# Designing a minibinder for a phage head-tail adaptor

The target is a phage head-tail adaptor from Rhodococcus rhodnii, or possibly one domain of it.

Target sequence: MTSWFEREVEATLHRRVVGEQRDDRGRAVTSFVDERIRVWAYYLAEIAVDLGGHVGRVRFDGTIYPATSTGVRVRDEITVPQGRFRVEHITDWDNNPLWRPGLADAKLRKVDG

Starting binder sequence: SNYMHELFAKLTPEQKEELKELGREAQEESEEIESREDKVAYAMAINELFEELLEIAAAEAAQ

Structure prediction before any mutation:
């Protein structure tokens, strides 16, 4: 039996905030507000996912399963012991007509630099 | 909305109630799982099953 899930880990959610400030070109300035969260499970491996439509297949560096109560969104970032990752895609498992597991599937890409 | 909601909307009232009862049962069983890893695995399995059941029920409702 292979356990590919890491157990619950404390992580830092870097919540992306679009500010009222504008840069020299009139674009909204974004920043991050950090929050400590607990993550139920995650694994880090190259993943190819077919997202359909004109998006097609997209490659990711891992998956994390945050509780939906944490409010993780696309373009947020999450730091775990293995590094910092940007949330590129979220499937909200509570967004279904039958039940509310309280979990989401968040696809990650490693942040360089 | 998303695909599962679109499928659900195609169901008859009887089919909707039957699948909602399965959802309530899954909810109750999930609450009894102590391991967080096992809860994730359970939710993955249940979501796969429910999507398949919705597809079958929607196809039957279209006949």
């Amino acid at each position: 039996m292979t356990s590919w899930f890491e157990r619950e880990v404390e992580a830092t959610l870097h919540r992306r905030v679009v500010g009222e400030q504008r840069d020299d070109r009139g674009r909204a300035v974004t920043s991050f507000v950090d929050e400590r969260i607990r993550v139920w499970a995650y694994y880090l491996a190259e993943i190819a996912v077919d997202l359909g439509g004109h998006v097609g297949r997209v490659r990711f560096d891992g998956t994390i399963y945050p509780a939906t109560s944490t409010g993780v969104r696309v373009r947020d970032e999450i730091t775990v012991p293995q590094g910092r990752f940007r949330v590129e895609h979220i499937t909200d498992w509570d967004n279904n007509p039958l039940w509310r597991p309280g979990l989401a599937d968040a696809k990650l890409r490693k942040v360089d630099g | 909305s998303n695909y599962m909601h679109e499928l659900f909307a195609k169901l008859t009232p009887e089919q909707k109630e039957e699948l909602k009862e399965l959802g309530r049962e899954a909810q109750e069983e999930s609450e009894e799982i102590e391991s967080r890893e096992d809860k994730v695995a359970y939710a993955m399995a249940i979501n796969e099953l429910f999507e398949e059941l919705l597809e079958i029920a929607a196809a039957e409702a279209a006949q």

All structures and binding effects described here come from computation, not from experiment.

## 1. A43G

A43G is predicted to leave binding essentially unchanged from the parent sequence, meaning the best design so far, which here is the starting binder. In the binder's third helix, A43 rests against target W93 and W99. Glycine only grazes these rings, so the methyl group seems to contribute little. The parent sequence stays in place unless a design improves on it.

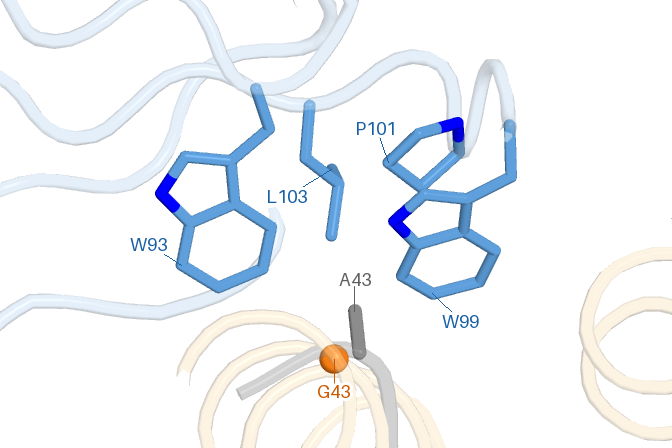
A43G beside target W93, W99, P101 and L103, with the old side chain gray, the new one orange and target residues blue. Only one of the repeated predictions is pictured each time, with dashes for its possible hydrogen bonds; only those that persist from model to model count as bonds in the text.

## 2. M4T

M4T brings no appreciable predicted change. In the first helix, methionine lies against target N96, while the shorter threonine meets target P97 instead. Binder S1 also gains a backbone hydrogen bond with target N95. Position 4 appears to have some freedom in where it touches this loop.

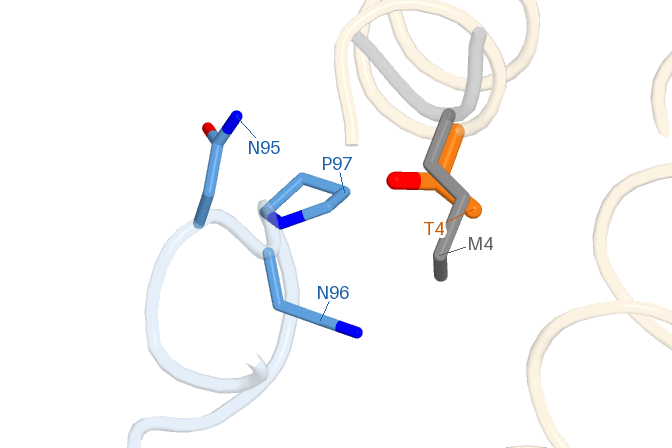
M4T with target N95, N96 and P97.

## 3. K39R

With K39R, predicted binding stays about level. The lysine, in the third helix, leans on target W40. Arginine keeps the charge but gives up that contact and only brushes target L103, while binder S1 again bonds to target N95. The lysine contact is probably dispensable.

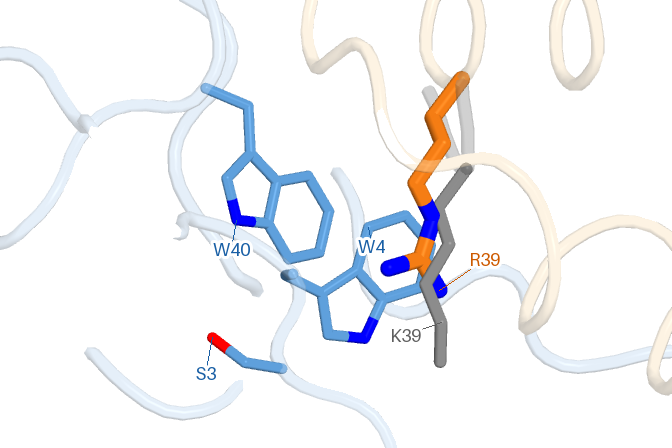
K39R with target S3, W4 and W40.

## 4. L54Y

L54Y gives a large predicted loss. L54, late in the third helix, makes a hydrophobic contact with target L98. The mutant cannot be placed reliably on the target, so its contacts are unknown. A longer, rigid ring with a polar tip may not fit where leucine does.

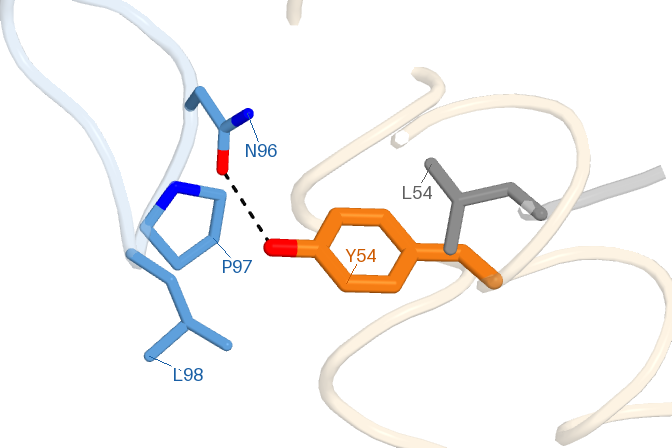
L54Y with target N96, P97 and L98.

## 5. H5N, V40I, F50L

Together, H5N, V40I and F50L are predicted to impair binding. Binder H5 lies along target N95, N96 and P97, hydrogen bonding to N95 and the N96 backbone. Asparagine retains only the N95 bond. Binder I40 keeps valine's contacts with target W40 and Y65 and adds L103, while binder L50 still meets target L98 and W99.

The backbone bond from binder S1 to target N95 appears too. Thinner contact at position 5 could explain the loss, but the three mutations cannot be separated.

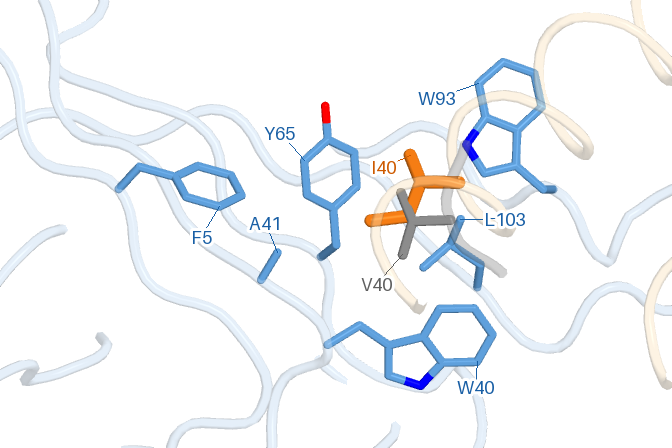
V40I with target F5, W40, A41, Y65, W93 and L103.

## 6. N47S

The N47S design is predicted to bind far more weakly. From the third helix, N47 hydrogen bonds to target W99, a residue otherwise met by nonpolar contacts. No dependable complex emerges with serine. It is also polar, but may be too short to supply that bond.

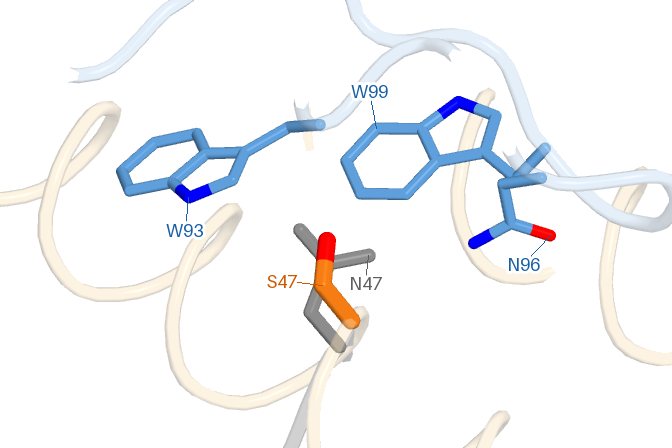
N47S with target W93, N96 and W99.

## 7. Q27M, E37H, L54W

Combining Q27M, E37H and L54W produces a large predicted loss. In the parent sequence, Q27 of the second helix hydrogen bonds to the backbone of target R100, E37 touches target F5, and L54 touches target L98. The mutant's placement is uncertain. Methionine lacks glutamine's amide, and tryptophan repeats the bulk of L54Y, so there is more than one plausible cause.

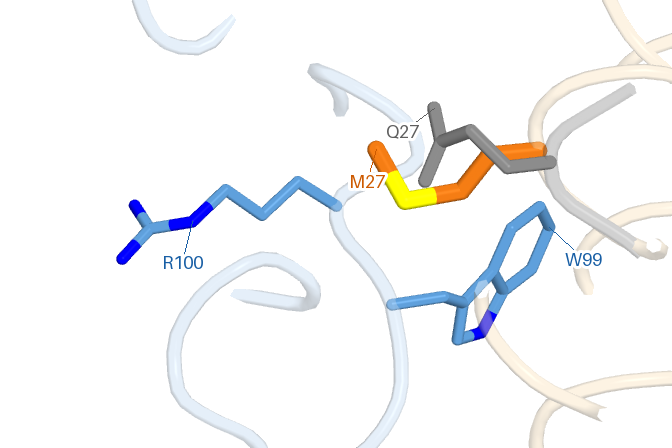
Q27M, laid onto the earlier design's pose, with target W99 and R100.

## 8. F8L, Q27L, R36L

F8L, Q27L and R36L are predicted to impair binding severely. Binder F8, in the first helix, covers target P97 and L98. Binder R36, in the third, lies against target W40 and forms a salt bridge with target E8. The leucines remove an aromatic ring, an amide and a charge at once, and without a trustworthy complex none can be singled out.

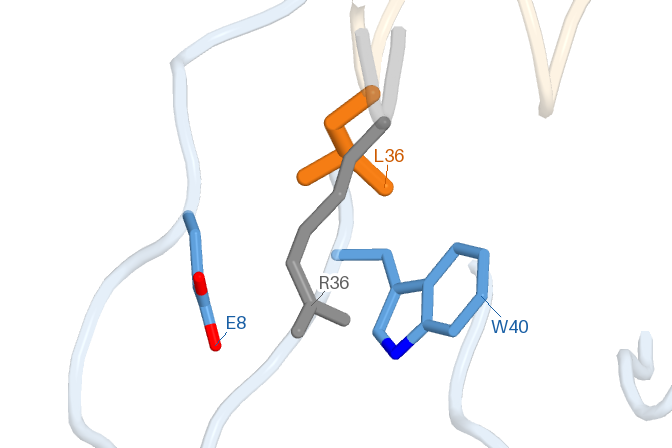
R36L, laid onto the earlier design's pose, with target E8 and W40.

## 9. Q15E, S30Y, R36E

The combination of Q15E, S30Y and R36E yields a predicted gain. In the second helix, S30 hardly reaches target W99, whereas tyrosine lies against target W99 and P101 and hydrogen bonds to the P101 backbone. Binder E36 trades the salt bridge with target E8 for one with target R38 and hydrogen bonds to target W40, though it now sits near the like charge of E8. Binder position 15 has no lasting contact before or after.

Elsewhere, binder S1 bonds to target N95, and binder A26 loses touch with target W99. Positions 30 and 36 are both plausible sources of the gain. This design becomes the parent sequence, with all three mutations carried forward.

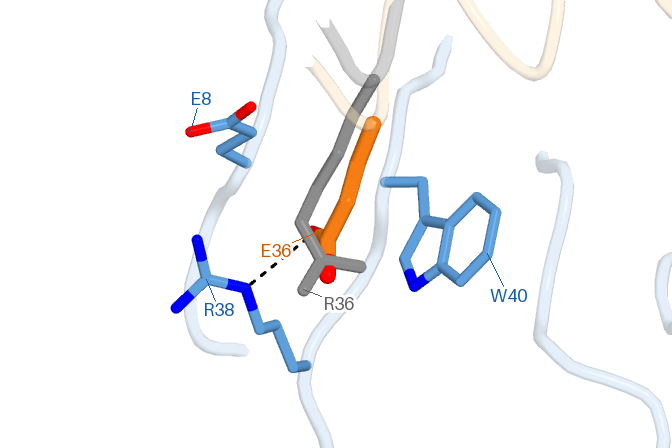
R36E with target E8, R38 and W40.

## 10. S1A, Q27M, F50K

A large predicted loss follows S1A, Q27M and F50K, and no reliable binding mode is found. Alanine could in principle keep the backbone bond from binder S1 to target N95. Methionine, however, cannot replace the amide of binder Q27, and lysine puts a charge where binder F50 meets hydrophobic target L98 and W99. Either could be costly.

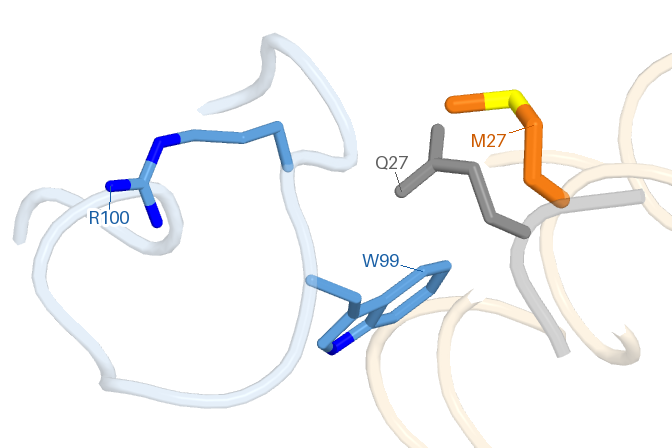
Q27M, laid onto the earlier design's pose, with target W99 and R100.

## 11. E37Y

E37Y is predicted to improve binding. In the current parent sequence, E37, near the start of the third helix, touches target F5 and forms a salt bridge with target R7. Tyrosine gives up the bridge but spreads across target F5, R7, E8 and A41, with a backbone hydrogen bond to E8. Binder S35 also gains a hydrogen bond to target E8, and binder V40 reaches target L103.

Broad coverage of these target strands seems worth more than the charge pair. E37Y joins the parent sequence.

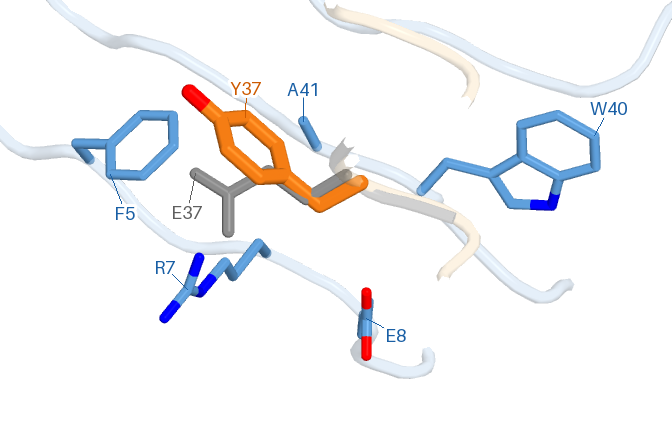
E37Y with target F5, R7, E8, W40 and A41.

## 12. H5N, K20G, A62S

H5N, K20G and A62S leave predicted binding about where it was. Binder N5 keeps the hydrogen bond to target N95 and touches N96, but loses P97 and the N96 backbone bond. Binder position 20 only skims target L98 with either residue, and position 62 makes no persistent contact. Asparagine is tolerated in this setting, which weakens the case against it in design 5. None of these mutations is kept.

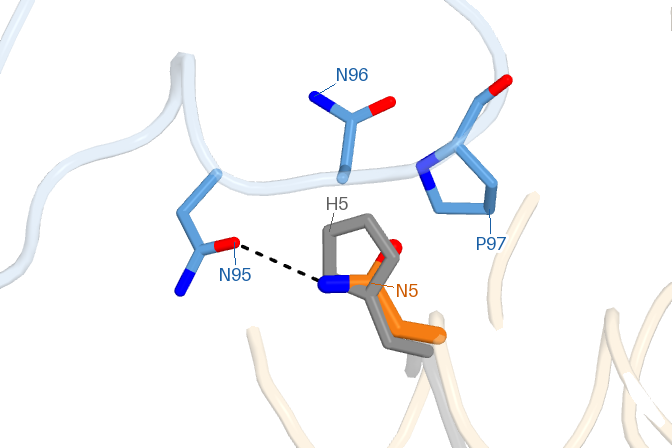
H5N with target N95, N96 and P97.

## 13. H5S, Y42F, A43V

With H5S, Y42F and A43V, the binder is predicted to bind much more weakly. Binder S5 loses histidine's hydrogen bonds and only grazes target P97. In the third helix, F42 preserves tyrosine's contact with target W99, and V43 adds target P101 and L103 to W93 and W99. Binder Y30 reaches target W40, and binder E36 lies near the like-charged target E8.

Extra contacts do not guarantee a better fit. Valine may crowd a small space, or the lost bonds at position 5 may matter more.

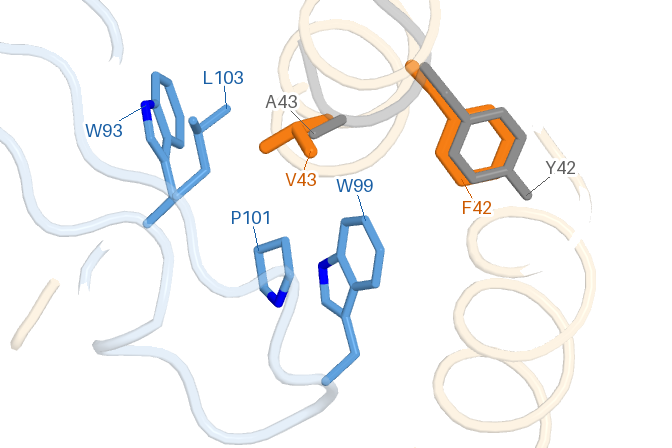
A43V and Y42F with target W93, W99, P101 and L103.

## 14. S1K

S1K results in a predicted loss. The binder's first residue no longer holds its backbone hydrogen bond with target N95, although binder N2 takes up contact and a hydrogen bond there. The contacts do not clearly explain the loss, since gaining the S1 bond brought no benefit in designs 2 and 3.

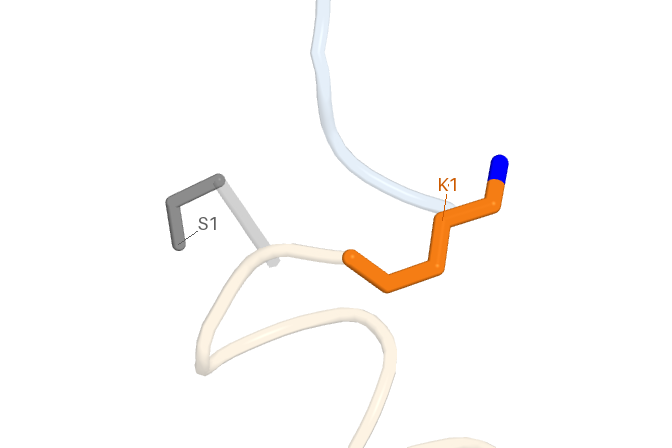
S1K, with the old binder laid onto the new pose and no target residue near enough to draw.

## 15. Y37D

Y37D is predicted to impair binding sharply. Tyrosine's broad contact with target F5, R7, E8 and A41 shrinks to glancing touches on target R7, E8 and W40. Binder E36 also sits close to target E8, so repulsion among acidic groups may add to the cost. As in design 11, this position appears to prefer a large ring to a carboxylate.

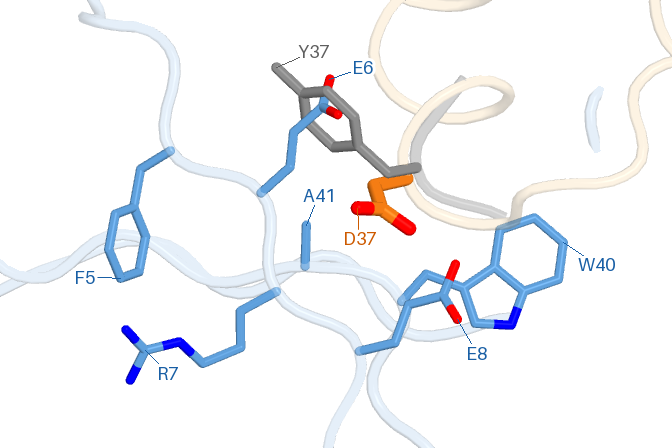
Y37D with target F5, E6, R7, E8, W40 and A41.

## 16. F8L, K20R, F50W

For F8L, K20R and F50W, the predicted loss is large and the binder's position is unresolved. All three original residues border target L98, though K20 only marginally. Shrinking binder F8 while enlarging binder F50 may spoil the fit around that leucine. F8L also appears in design 8, but is never tested alone.

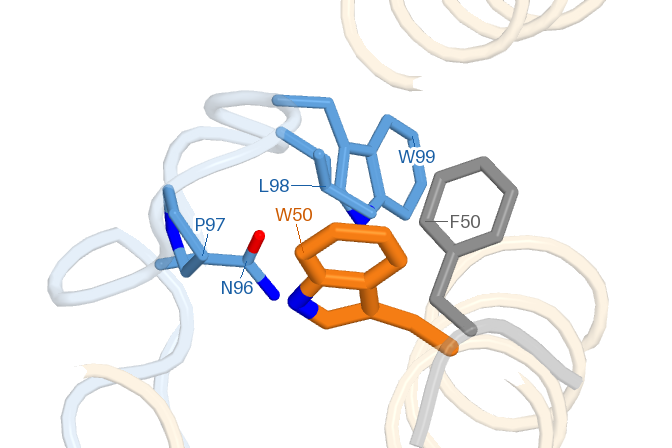
F50W, laid onto the earlier design's pose, with target N96, P97, L98 and W99.

## 17. F50I

F50I makes little difference to predicted binding. Isoleucine maintains the contacts with target L98 and W99, although binder H5 loses its bond to the target N96 backbone and binder L54 loses contact with target L98. This third-helix position apparently does not require an aromatic ring. The parent sequence retains F50.

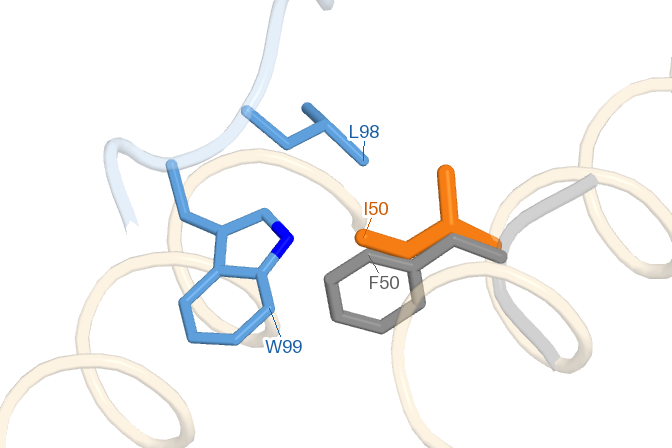
F50I with target L98 and W99.

## 18. Y30R

Y30R causes a large predicted loss, with no credible complex to inspect. The mutation removes the ring that lies against target W99 and P101. Since the starting binder forms a complex with serine here, the missing ring may be only part of the reason. Arginine's positive charge may also be unwelcome beside this largely hydrophobic loop, which carries target R100.

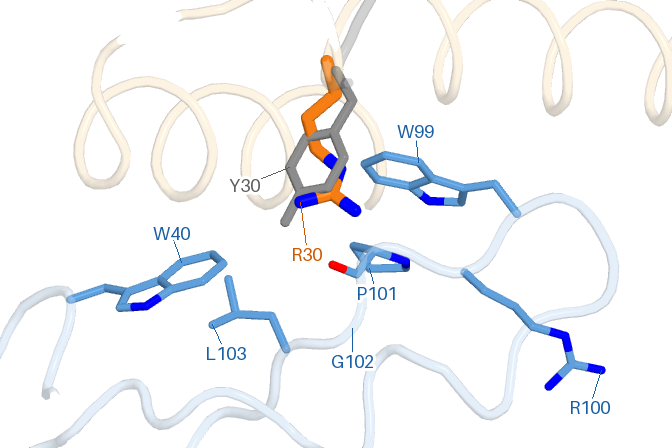
Y30R, laid onto the earlier design's pose, with target W40, W99, R100, P101, G102 and L103.

## 19. L19F

L19F has no clear predicted effect. In the second helix, both side chains touch target L98. With phenylalanine, binder L54 loses contact with that leucine, and binder E36 no longer rests against target R38. The ring is accommodated without evident benefit and is not kept.

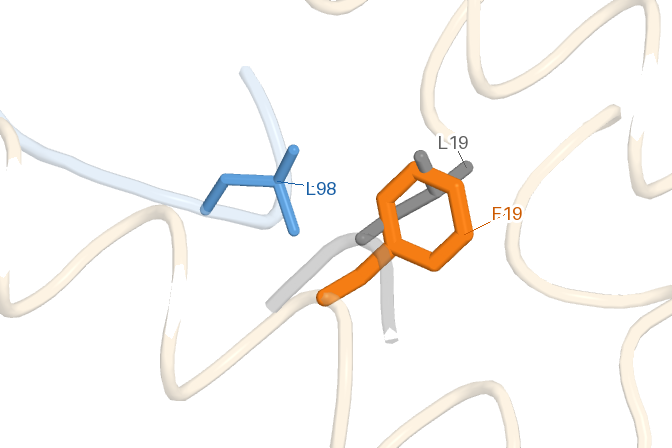
L19F with target L98.

## The resulting binder and what the target favors

Design 11 is the best overall. It carries Q15E, S30Y, R36E and E37Y, has a confidently modelled interface, and is predicted to bind much more tightly than the starting binder.

Final binder sequence: SNYMHELFAKLTPEEKEELKELGREAQEEYEEIESEYDKVAYAMAINELFEELLEIAAAEAAQ

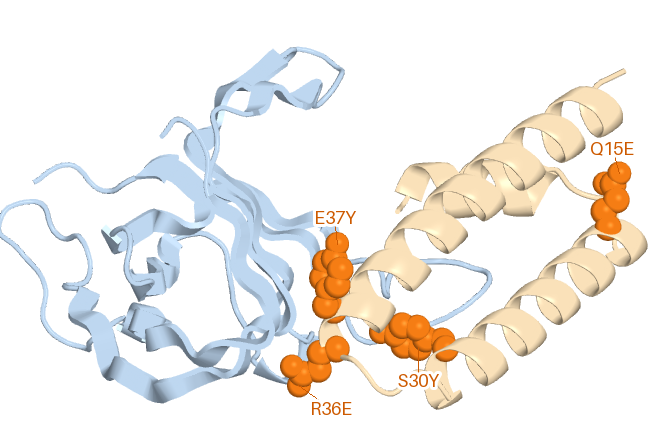
The whole final complex, with the target pale blue, the binder pale orange and side chains that differ from the start as orange spheres.

The predictions favor a hydrophobic surround for target L98 and W99, supplied by binder F8, L19, Y42, I46, F50 and L54. Position 19 also accepts phenylalanine and position 50 isoleucine. Tyrosine suits position 30, against target W99 and P101, and a small residue suffices at 43.

Among polar contacts, the clearest preference is for binder N47, bonded to target W99. Binder Q27 looks worth keeping for its bond to the target R100 backbone, though it is only ever changed alongside other residues. The same caution applies to binder position 5, where histidine or asparagine can bond to target N95.

On the target's strands, the predictions favor tyrosine at binder position 37, across target F5, R7, E8 and A41. Binder V40 covers target W40 and Y65, and binder E36 pairs with target R38, although its separate benefit is untested.

They argue against shortening binder N47, placing a large ring at 54, or introducing aspartate at 37, arginine at 30 or lysine at 1.